Biochemist: What surface of the target does the binder cover?

Structural biologist: A patch of helices, strands and loops on a ChuX/HutX family heme-like substrate-binding protein from the Burkholderia cepacia complex. All structures here, and all verdicts on binding, are computed rather than measured.

Biochemist: The target sequence is: MAALRRDFTTLRTERKLRHRDAAATLGVSEGEALAAFVGEHVVRLDARFVELYEAIPLLGTVMTLTRNEAAVHEKIGQFEKMSHDGQVGLALGSAIDLRIFYGKWASAFAVREASEQGGERKSLQFFDAQGTAITKLY

The starting nanobody, numbered sequentially rather than by an antibody scheme, is: QVQLVESGGGLVQAGGSLRLSCAASGSISDSNNLGWYRQAPGKQRELVAAIIGGIIPAYADSVKGRFTLSRDNAKNTVYLQMNSLKPEDTAVYYCNVLDSGLYWGQGTQVTVSS

Computed backbone of the complex, before any changes:
């Protein structure tokens, strides 16, 4: 972990790589790279994904991001009502509609980062068992 | 498992303030997602405030701007500062972790008179 933190920080600061690109350069998953900073600007959350998403409507307006190798979807809005049936979640609203399958989810992090505007940017980030990003909330 | 005990409720006039306390039996970890729920007579329990990962606050629309959640790690205590109270805020208030566990404490009664 200490070596990974150092190498990742060097890539981010000296080569200005984005988080995903720095992780790829080091041959680690995005989730693995993020986990190296737990206790600094990253908090690993308990893996209670249904319960976490029951609280998401209380965040107000967010940008929800879902991406894979072929597409990125970003939507700004509020989660209005969550409903759950076991490990399946349904978000229905005027801005955000999602069907969520928590069975593939493995980890969650709360992240604080410096914003380019000089403030602080917070996010929730969710990963599968391989450390591949599933979705993020900004 | 952290045990959580609520206190600080009472009778208050509309427009008044109360501060609820949630005392933990052990150290509260940042990985714990803590929330305040309330249950009014004849209604289902609802989440009104939470702090995710110790860093991301969340509030129900009905209390936003009036309620403030804070945490004192040195005292293993979470607080809910409730300002501009309304009769609609009358309920038993509970704190708990955001997990689907079946255990709930006794809660603390908040009664807001008109």
């Amino acid at each position: 972990m200490a070596a990974l933190r150092r190498d990742f920080t060097t890539l981010r600061t000296e080569r200005k790589l984005r988080h995903r690109d720095a992780a790829a350069t080091l041959g680690v998953s995005e989730g693995e790279a993020l986990a190296a900073f737990v206790g600094e600007h990253v908090v690993r959350l308990d893996a209670r994904f249904v319960e976490l998403y029951e609280a998401i409507p209380l965040l107000g307006t967010v940008m929800t991001l879902t991406r894979n190798e072929a597409a990125v979807h970003e939507k700004i809005g509020q989660f209005e009502k969550m409903s759950h049936d076991g490990q399946v979640g349904l978000a229905l609203g005027s801005a955000i509609d999602l069907r969520i399958f928590y069975g593939k989810w493995a980890s969650a992090f709360a992240v604080r980062e410096a914003s380019e505007q000089g403030g602080e940017r917070k996010s929730l980030q969710f990963f599968d068992a391989q450390g591949t990003a599933i979705t993020k909330l900004y | 498992q952290v045990q959580l005990v609520e206190s600080g409720g009472g009778l208050v006039q509309a427009g008044g303030s109360l501060r609820l306390s949630c005392a933990a039996s052990g150290s509260i970890s940042d990985s714990n997602n803590l929330g305040w729920y309330r249950q009014a007579p004849g209604k289902q329990r609802e989440l009104v405030a939470a702090i995710i990962g110790g860093i991301i606050p969340a509030y129900a629309d009905s209390v936003k701007g009036r309620f403030t959640l804070s945490r004192d790690n040195a005292k293993n205590t979470v607080y809910l500062q409730m300002n501009s109270l309304k009769p609609e805020d009358t309920a038993v208030y509970y704190c708990n972790v955001l997990d689907s566990g079946l255990y709930w404490g006794q809660g603390t009664q908040v009664t807001v008179s008109s």

In round one, is Asp30Asn/Ile55Leu a stronger binder than this baseline?

Structural biologist: No, it is predicted to be equivalent. Binder residue 30 rests on target Val43 with or without its charge. In CDR2, Leu55 keeps isoleucine's packing on target Ala110 and Arg112 and its backbone hydrogen bond to Lys122, adding some packing there.

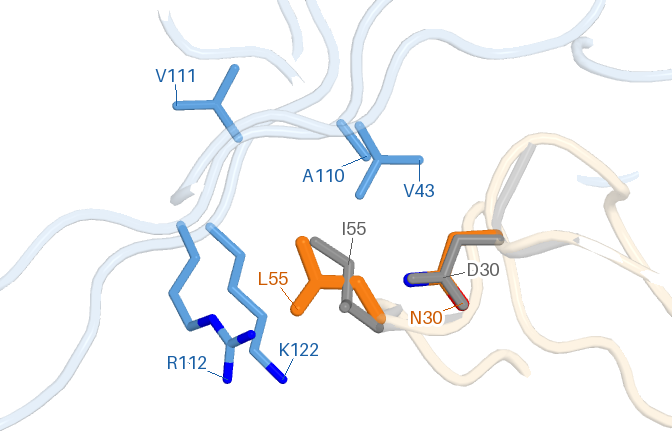
Asp30Asn/Ile55Leu beside target Val43, Ala110, Arg112 and Lys122, with old side chains gray, new ones orange and target residues blue. In every panel, a dashed line is a polar contact in that particular model; only those that persist from model to model count as bonds in the text.

Biochemist: Does Ile52Tyr/Ser100Leu give the target a stronger partner?

Structural biologist: No, a weaker one in the predictions. Binder Ile52 lies against target Leu45 and Leu124. Tyrosine leaves Leu45 and hydrogen-bonds to the helix backbone, perhaps a poor trade among leucines. Binder Leu100 loses serine's faint contact with target Glu51.

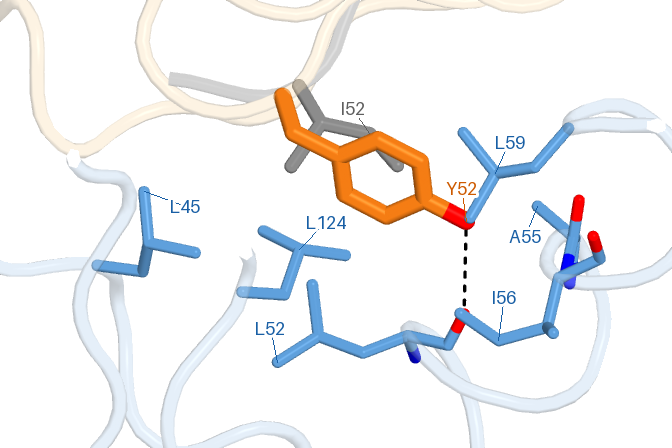
Ile52Tyr among target Leu45, Leu52, Ala55, Leu59 and Leu124.

Biochemist: I only want improvements. Does Ser31Met/Ile55Phe qualify?

Structural biologist: It doesn't; predicted binding is flat. The binder's Phe55 ring reaches further, adding target Val43, Val111 and Lys122, but Met31 in CDR1 loses serine's backbone hydrogen bond to target Asp46. The effects may cancel.

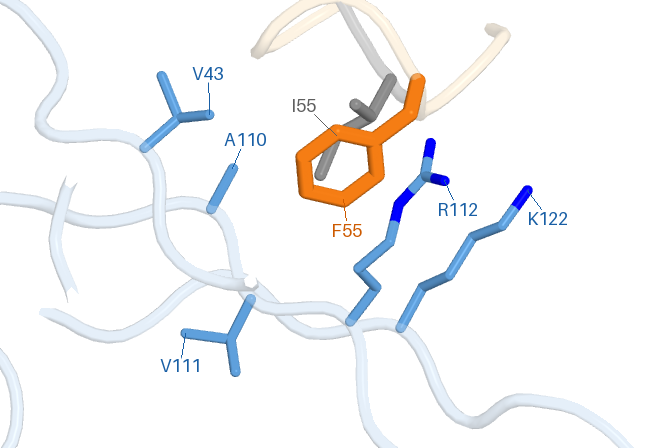
Ile55Phe against target Val43, Ala110, Val111, Arg112 and Lys122.

Biochemist: Is Ala58Gly/Asp99Arg a gain in affinity?

Structural biologist: Yes, predicted affinity improves, making this the baseline. Binder Gly58 mostly gives up alanine's packing on target Leu58 and Leu59, while binder Ile56 now reaches Leu59, possibly using the freed room. In CDR3, Arg99 puts a like charge near target Arg48, so the contacts explain the gain poorly.

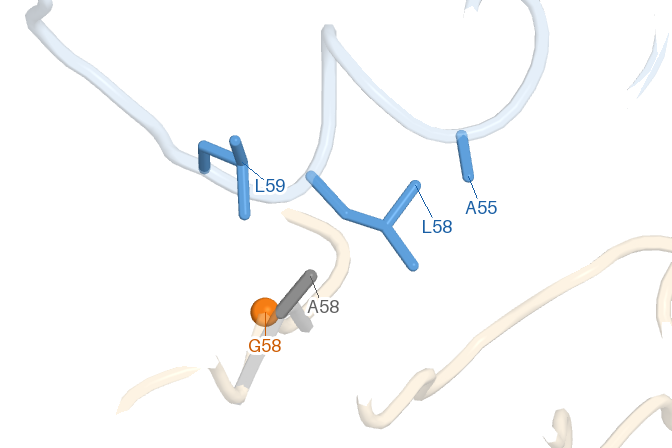
Ala58Gly beside target Ala55, Leu58 and Leu59.

Biochemist: Is Ser31Thr/Gly53Asn/Ser100Ala stronger than that baseline?

Structural biologist: No, it is predicted to be far weaker. Binder residue 31 loses its hydrogen bonds to the backbone of target Arg44 and Asp46, and residue 100 loses those to target Glu51. Binder Asn53 reaches target Leu45 and Asp46, but the pose shifts, pulling binder Ile52 off target Leu45 and Leu124.

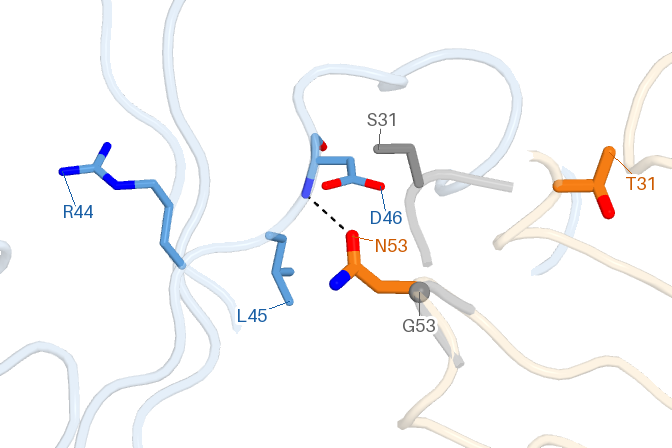
Gly53Asn and Ser31Thr near target Arg44, Leu45 and Asp46, with the old binder laid onto the new pose.

Biochemist: Would Ile52Leu/Ile56Glu make a stronger partner?

Structural biologist: No, the models give a weaker one. The binder's new leucine gains target Leu59 but loses Leu45 and Leu124. Its Glu56 forms a salt bridge with target Lys122 but abandons Leu59 and Leu124. The charge pair probably cannot repay the lost hydrophobic packing.

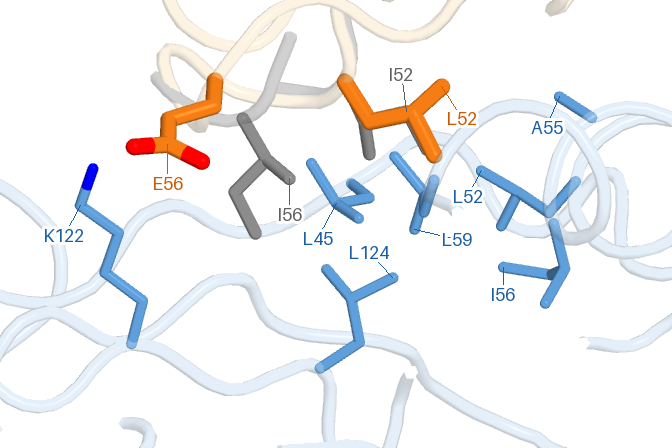
Ile52Leu/Ile56Glu near target Leu45, Leu52, Leu59, Lys122 and Leu124.

Biochemist: Does Ser31Leu/Asn33Ala/Leu98Phe qualify as an improvement?

Structural biologist: It doesn't; predicted binding goes down. Binder Phe98 settles on target Glu51 and Ala55, which leucine only grazes. But binder Leu31 and Ala33 make no lasting contact, and binder Asn32 loses its hydrogen bond to target Asp46. Releasing CDR1 is the likely cost.

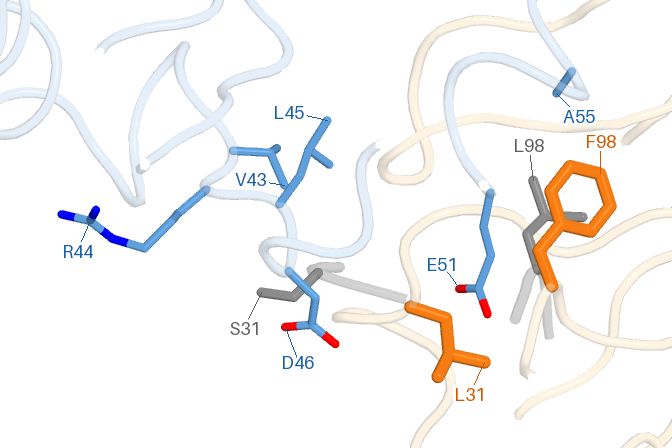
Leu98Phe and Ser31Leu with target Arg44, Leu45, Asp46, Glu51 and Ala55.

Biochemist: Does Ile56Leu/Gly58Arg raise affinity?

Structural biologist: No, predicted affinity falls sharply. In the baseline, binder Ile56 fits against target Leu59, Lys122 and Leu124, and Gly58 skims target Leu58 and Leu59. A long, charged arginine may not fit there, but the variant has no reliable pose, so that is conjecture.

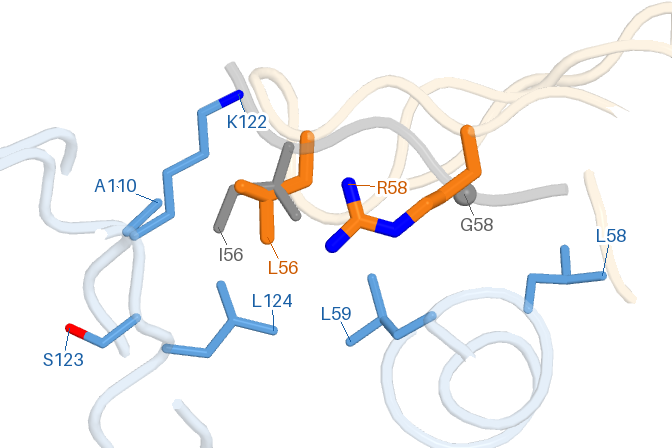
Ile56Leu/Gly58Arg with target Leu58, Leu59, Lys122 and Leu124.

Biochemist: Is Leu98Phe/Ser100Pro a stronger binder?

Structural biologist: No, it is modelled as equivalent. Binder Phe98 covers target Glu51, Leu52 and Ala55, while Pro100 trades serine's hydrogen bonds to Glu51 for packing on target Arg48. This suggests the phenylalanine is tolerable, and that CDR1 is the trouble in round seven.

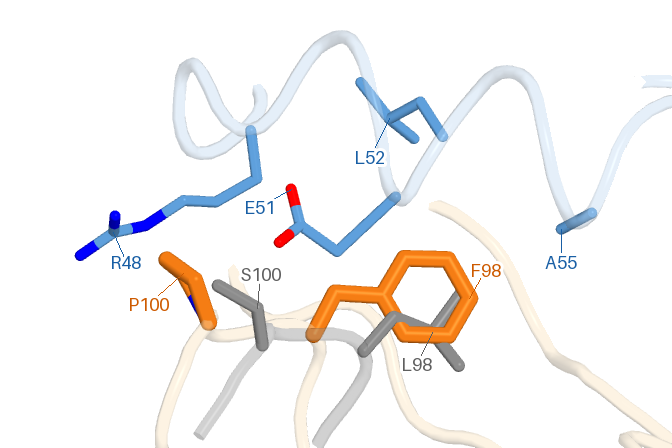
Leu98Phe/Ser100Pro against target Arg48, Glu51, Leu52 and Ala55.

Biochemist: Does Ile56Glu/Tyr59Leu offer a stronger partner?

Structural biologist: No, a far weaker one is predicted. Binder Leu59 keeps tyrosine's backbone hydrogen bond to target Leu58. Binder Glu56 again pairs with target Lys122 and loses Leu124, and binder Ile52 slips off target Leu45. Charge seems ill suited to this leucine patch, though losing the tyrosine may also matter.

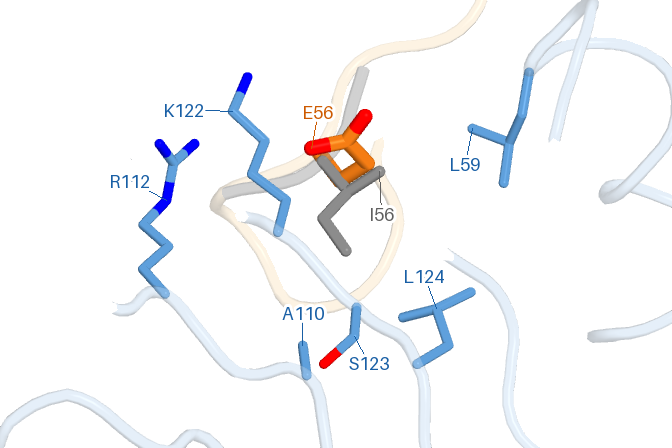
Ile56Glu near target Leu59, Lys122 and Leu124.

Biochemist: Does Asn33Tyr/Ile56Val make the cut?

Structural biologist: It doesn't; computed binding drops steeply. The shorter binder Val56 keeps target Leu59 and Leu124 but misses Lys122. Binder Tyr33 brushes target Glu51 instead of Leu45, Asp46 and Leu52, and binder Ser100 loses its hydrogen bonds to Glu51. Either replacement could be responsible.

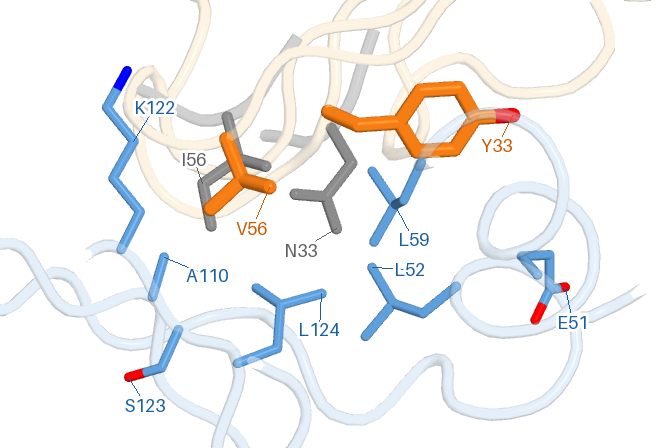
Ile56Val and Asn33Tyr with target Glu51, Leu52, Leu59, Lys122 and Leu124.

Biochemist: Is Ser29Asn/Ile55Phe/Pro57Ile an affinity gain?

Structural biologist: Yes, modelled affinity improves, and this becomes the baseline. Binder Phe55 adds packing on target Val111 and Lys122, while Asn29 stays clear of the target and Ile57 hardly meets it. The broad ring on the strands is a plausible cause, though not isolated. The gain comes despite binder Ser31 and Asn32 losing hydrogen bonds to target Asp46.

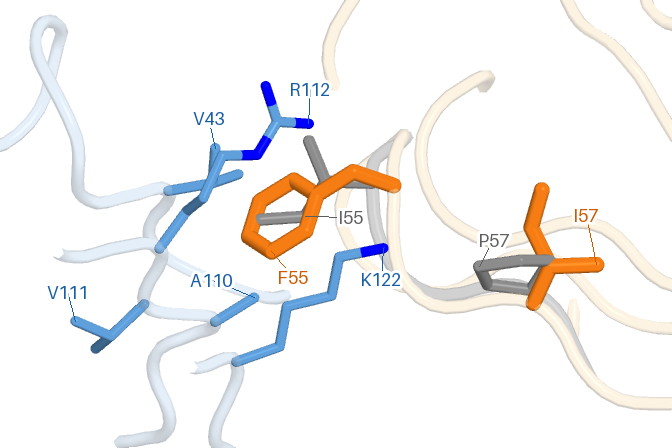
Ile55Phe and Pro57Ile with target Ala110, Val111, Arg112 and Lys122.

Biochemist: Is Ile57Gly/Leu98Arg/Ser100Gly stronger still?

Structural biologist: No, it is expected to be weaker. Binder Arg98, replacing a lightly engaged leucine, forms a salt bridge with target Glu51 but approaches positive Arg48. Binder Gly100 gains a backbone hydrogen bond to target Asp46, and residue 57 stays peripheral. Repulsion or a floppier backbone could explain the loss.

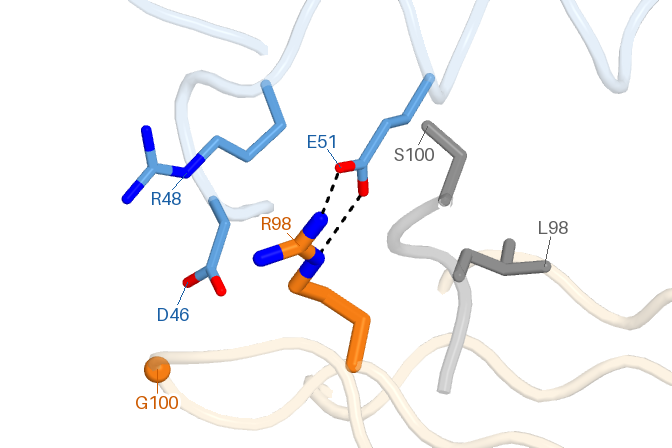
Leu98Arg and Ser100Gly near target Asp46, Arg48 and Glu51, with the old binder laid onto the new pose.

Biochemist: Does Ser100Gly/Leu102Val give a stronger partner?

Structural biologist: No, an equivalent one by prediction. Binder Val102 reaches target Glu51, where leucine has no stable contact, while residue 100 remains marginal. CDR1 regains hydrogen bonds to target Arg44 and Asp46, and binder Arg99 leaves target Arg48. The contacts don't explain why this brings no benefit.

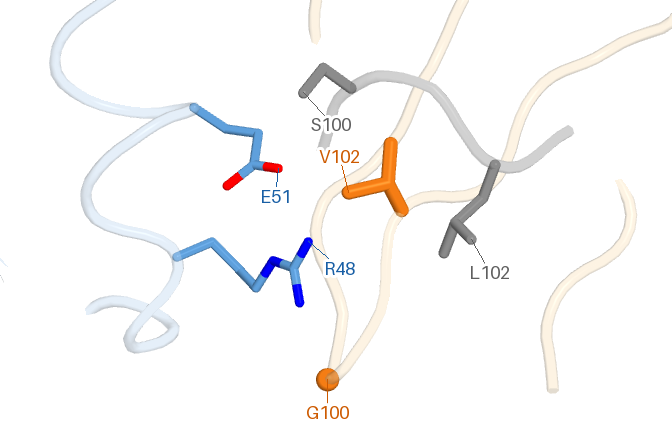
Ser100Gly/Leu102Val near target Arg48 and Glu51, with the old binder laid onto the new pose.

Biochemist: Does Asn33Thr/Leu102Val qualify?

Structural biologist: It does; predicted binding goes up, so it is the new baseline. Val102 and the CDR1 hydrogen bonds behave as in the previous round, but binder Thr33 now packs on target Leu52, which asparagine only brushes. Threonine's methyl group may suit that leucine, although keeping binder Ser100 also distinguishes the two variants.

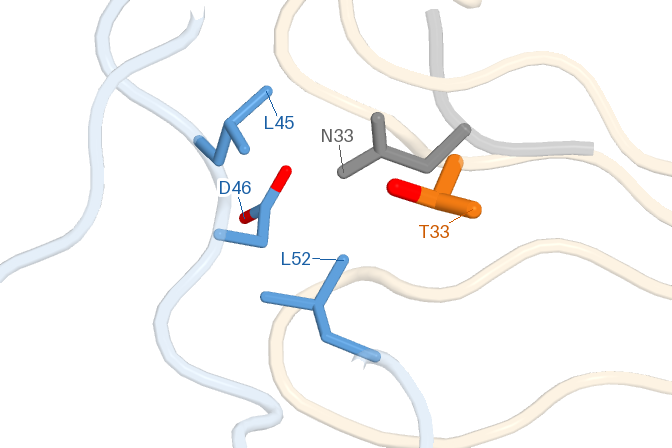
Asn33Thr beside target Leu45, Asp46 and Leu52.

Biochemist: Does Arg99Ser/Ser100Gly increase affinity?

Structural biologist: No, computed affinity is about unchanged. Binder residue 99 makes only glancing contact either way. The backbone hydrogen bond of binder residue 100 moves from target Arg48 to Asp46, while binder Asn32 loses its own to Asp46. Neither old side chain looks essential.

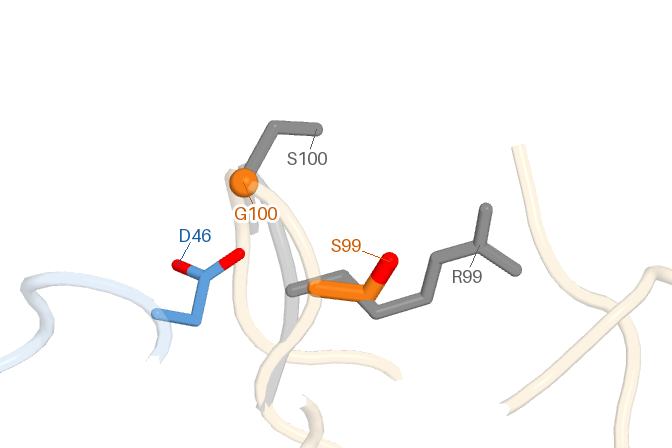
Arg99Ser/Ser100Gly beside target Asp46.

Biochemist: Is Arg99Trp/Ser100Ile/Gly101Asp a stronger binder?

Structural biologist: No, it is predicted to be weaker. Binder Trp99 packs and hydrogen-bonds against target Asp46 and Arg48, but Ile100 and Asp101 lose touch with the target. Binder Thr33 and Ile52 come off target Leu52, and binder Ser31 loses target Arg44. The bulkier CDR3 may gain its contacts at the other loops' expense.

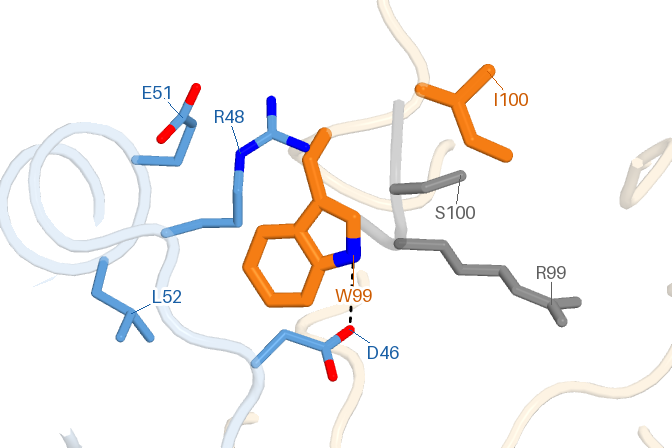
Arg99Trp and Ser100Ile near target Asp46, Arg48, Glu51 and Leu52, with the old binder laid onto the new pose.

Biochemist: Which design is best overall?

Structural biologist: The round fifteen baseline, carrying Ser29Asn/Asn33Thr/Ile55Phe/Pro57Ile/Ala58Gly/Asp99Arg/Leu102Val. It is predicted to bind far better than the start, with a confidently modelled interface.

Its sequence is: QVQLVESGGGLVQAGGSLRLSCAASGSINDSNTLGWYRQAPGKQRELVAAIIGGFIIGYADSVKGRFTLSRDNAKNTVYLQMNSLKPEDTAVYYCNVLRSGVYWGQGTQVTVSS

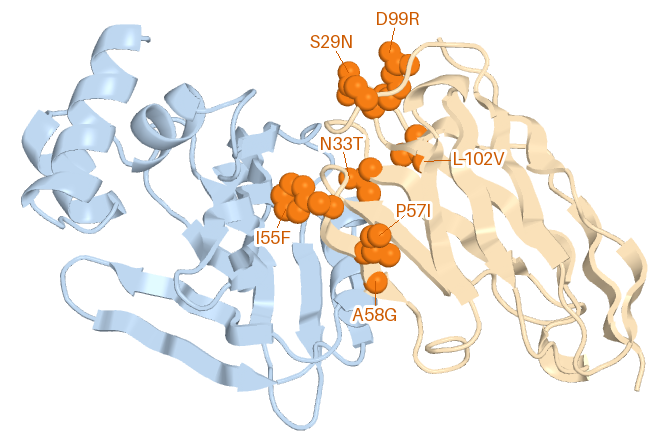
The whole final complex, target pale blue and binder pale orange, with side chains that differ from the start as orange spheres.

Biochemist: So what does this target want from a binder?

Structural biologist: With the caveat that no replacement appears alone, the predictions favor a hydrophobic CDR2. Binder Ile52 and Ile56 together cover target Leu45, Leu52, Leu59 and Leu124, and Phe55 spreads over the strands around target Val111 and Lys122. Binder residue 58 is best kept tiny, beside Tyr59, whose backbone pairs with target Leu58; framework Leu47 packs there too.

In CDR1 they favor small polar side chains: Ser31 and Asn32 hydrogen-bonding to target Arg44 and Asp46, and Thr33 against target Leu52. CDR3 is more permissive, with nonpolar residues 98 and 102 resting on target Glu51.

They disfavor replacing either isoleucine at binder positions 52 and 56, enlarging residues 31 or 58, and trading hydrophobic packing for a salt bridge.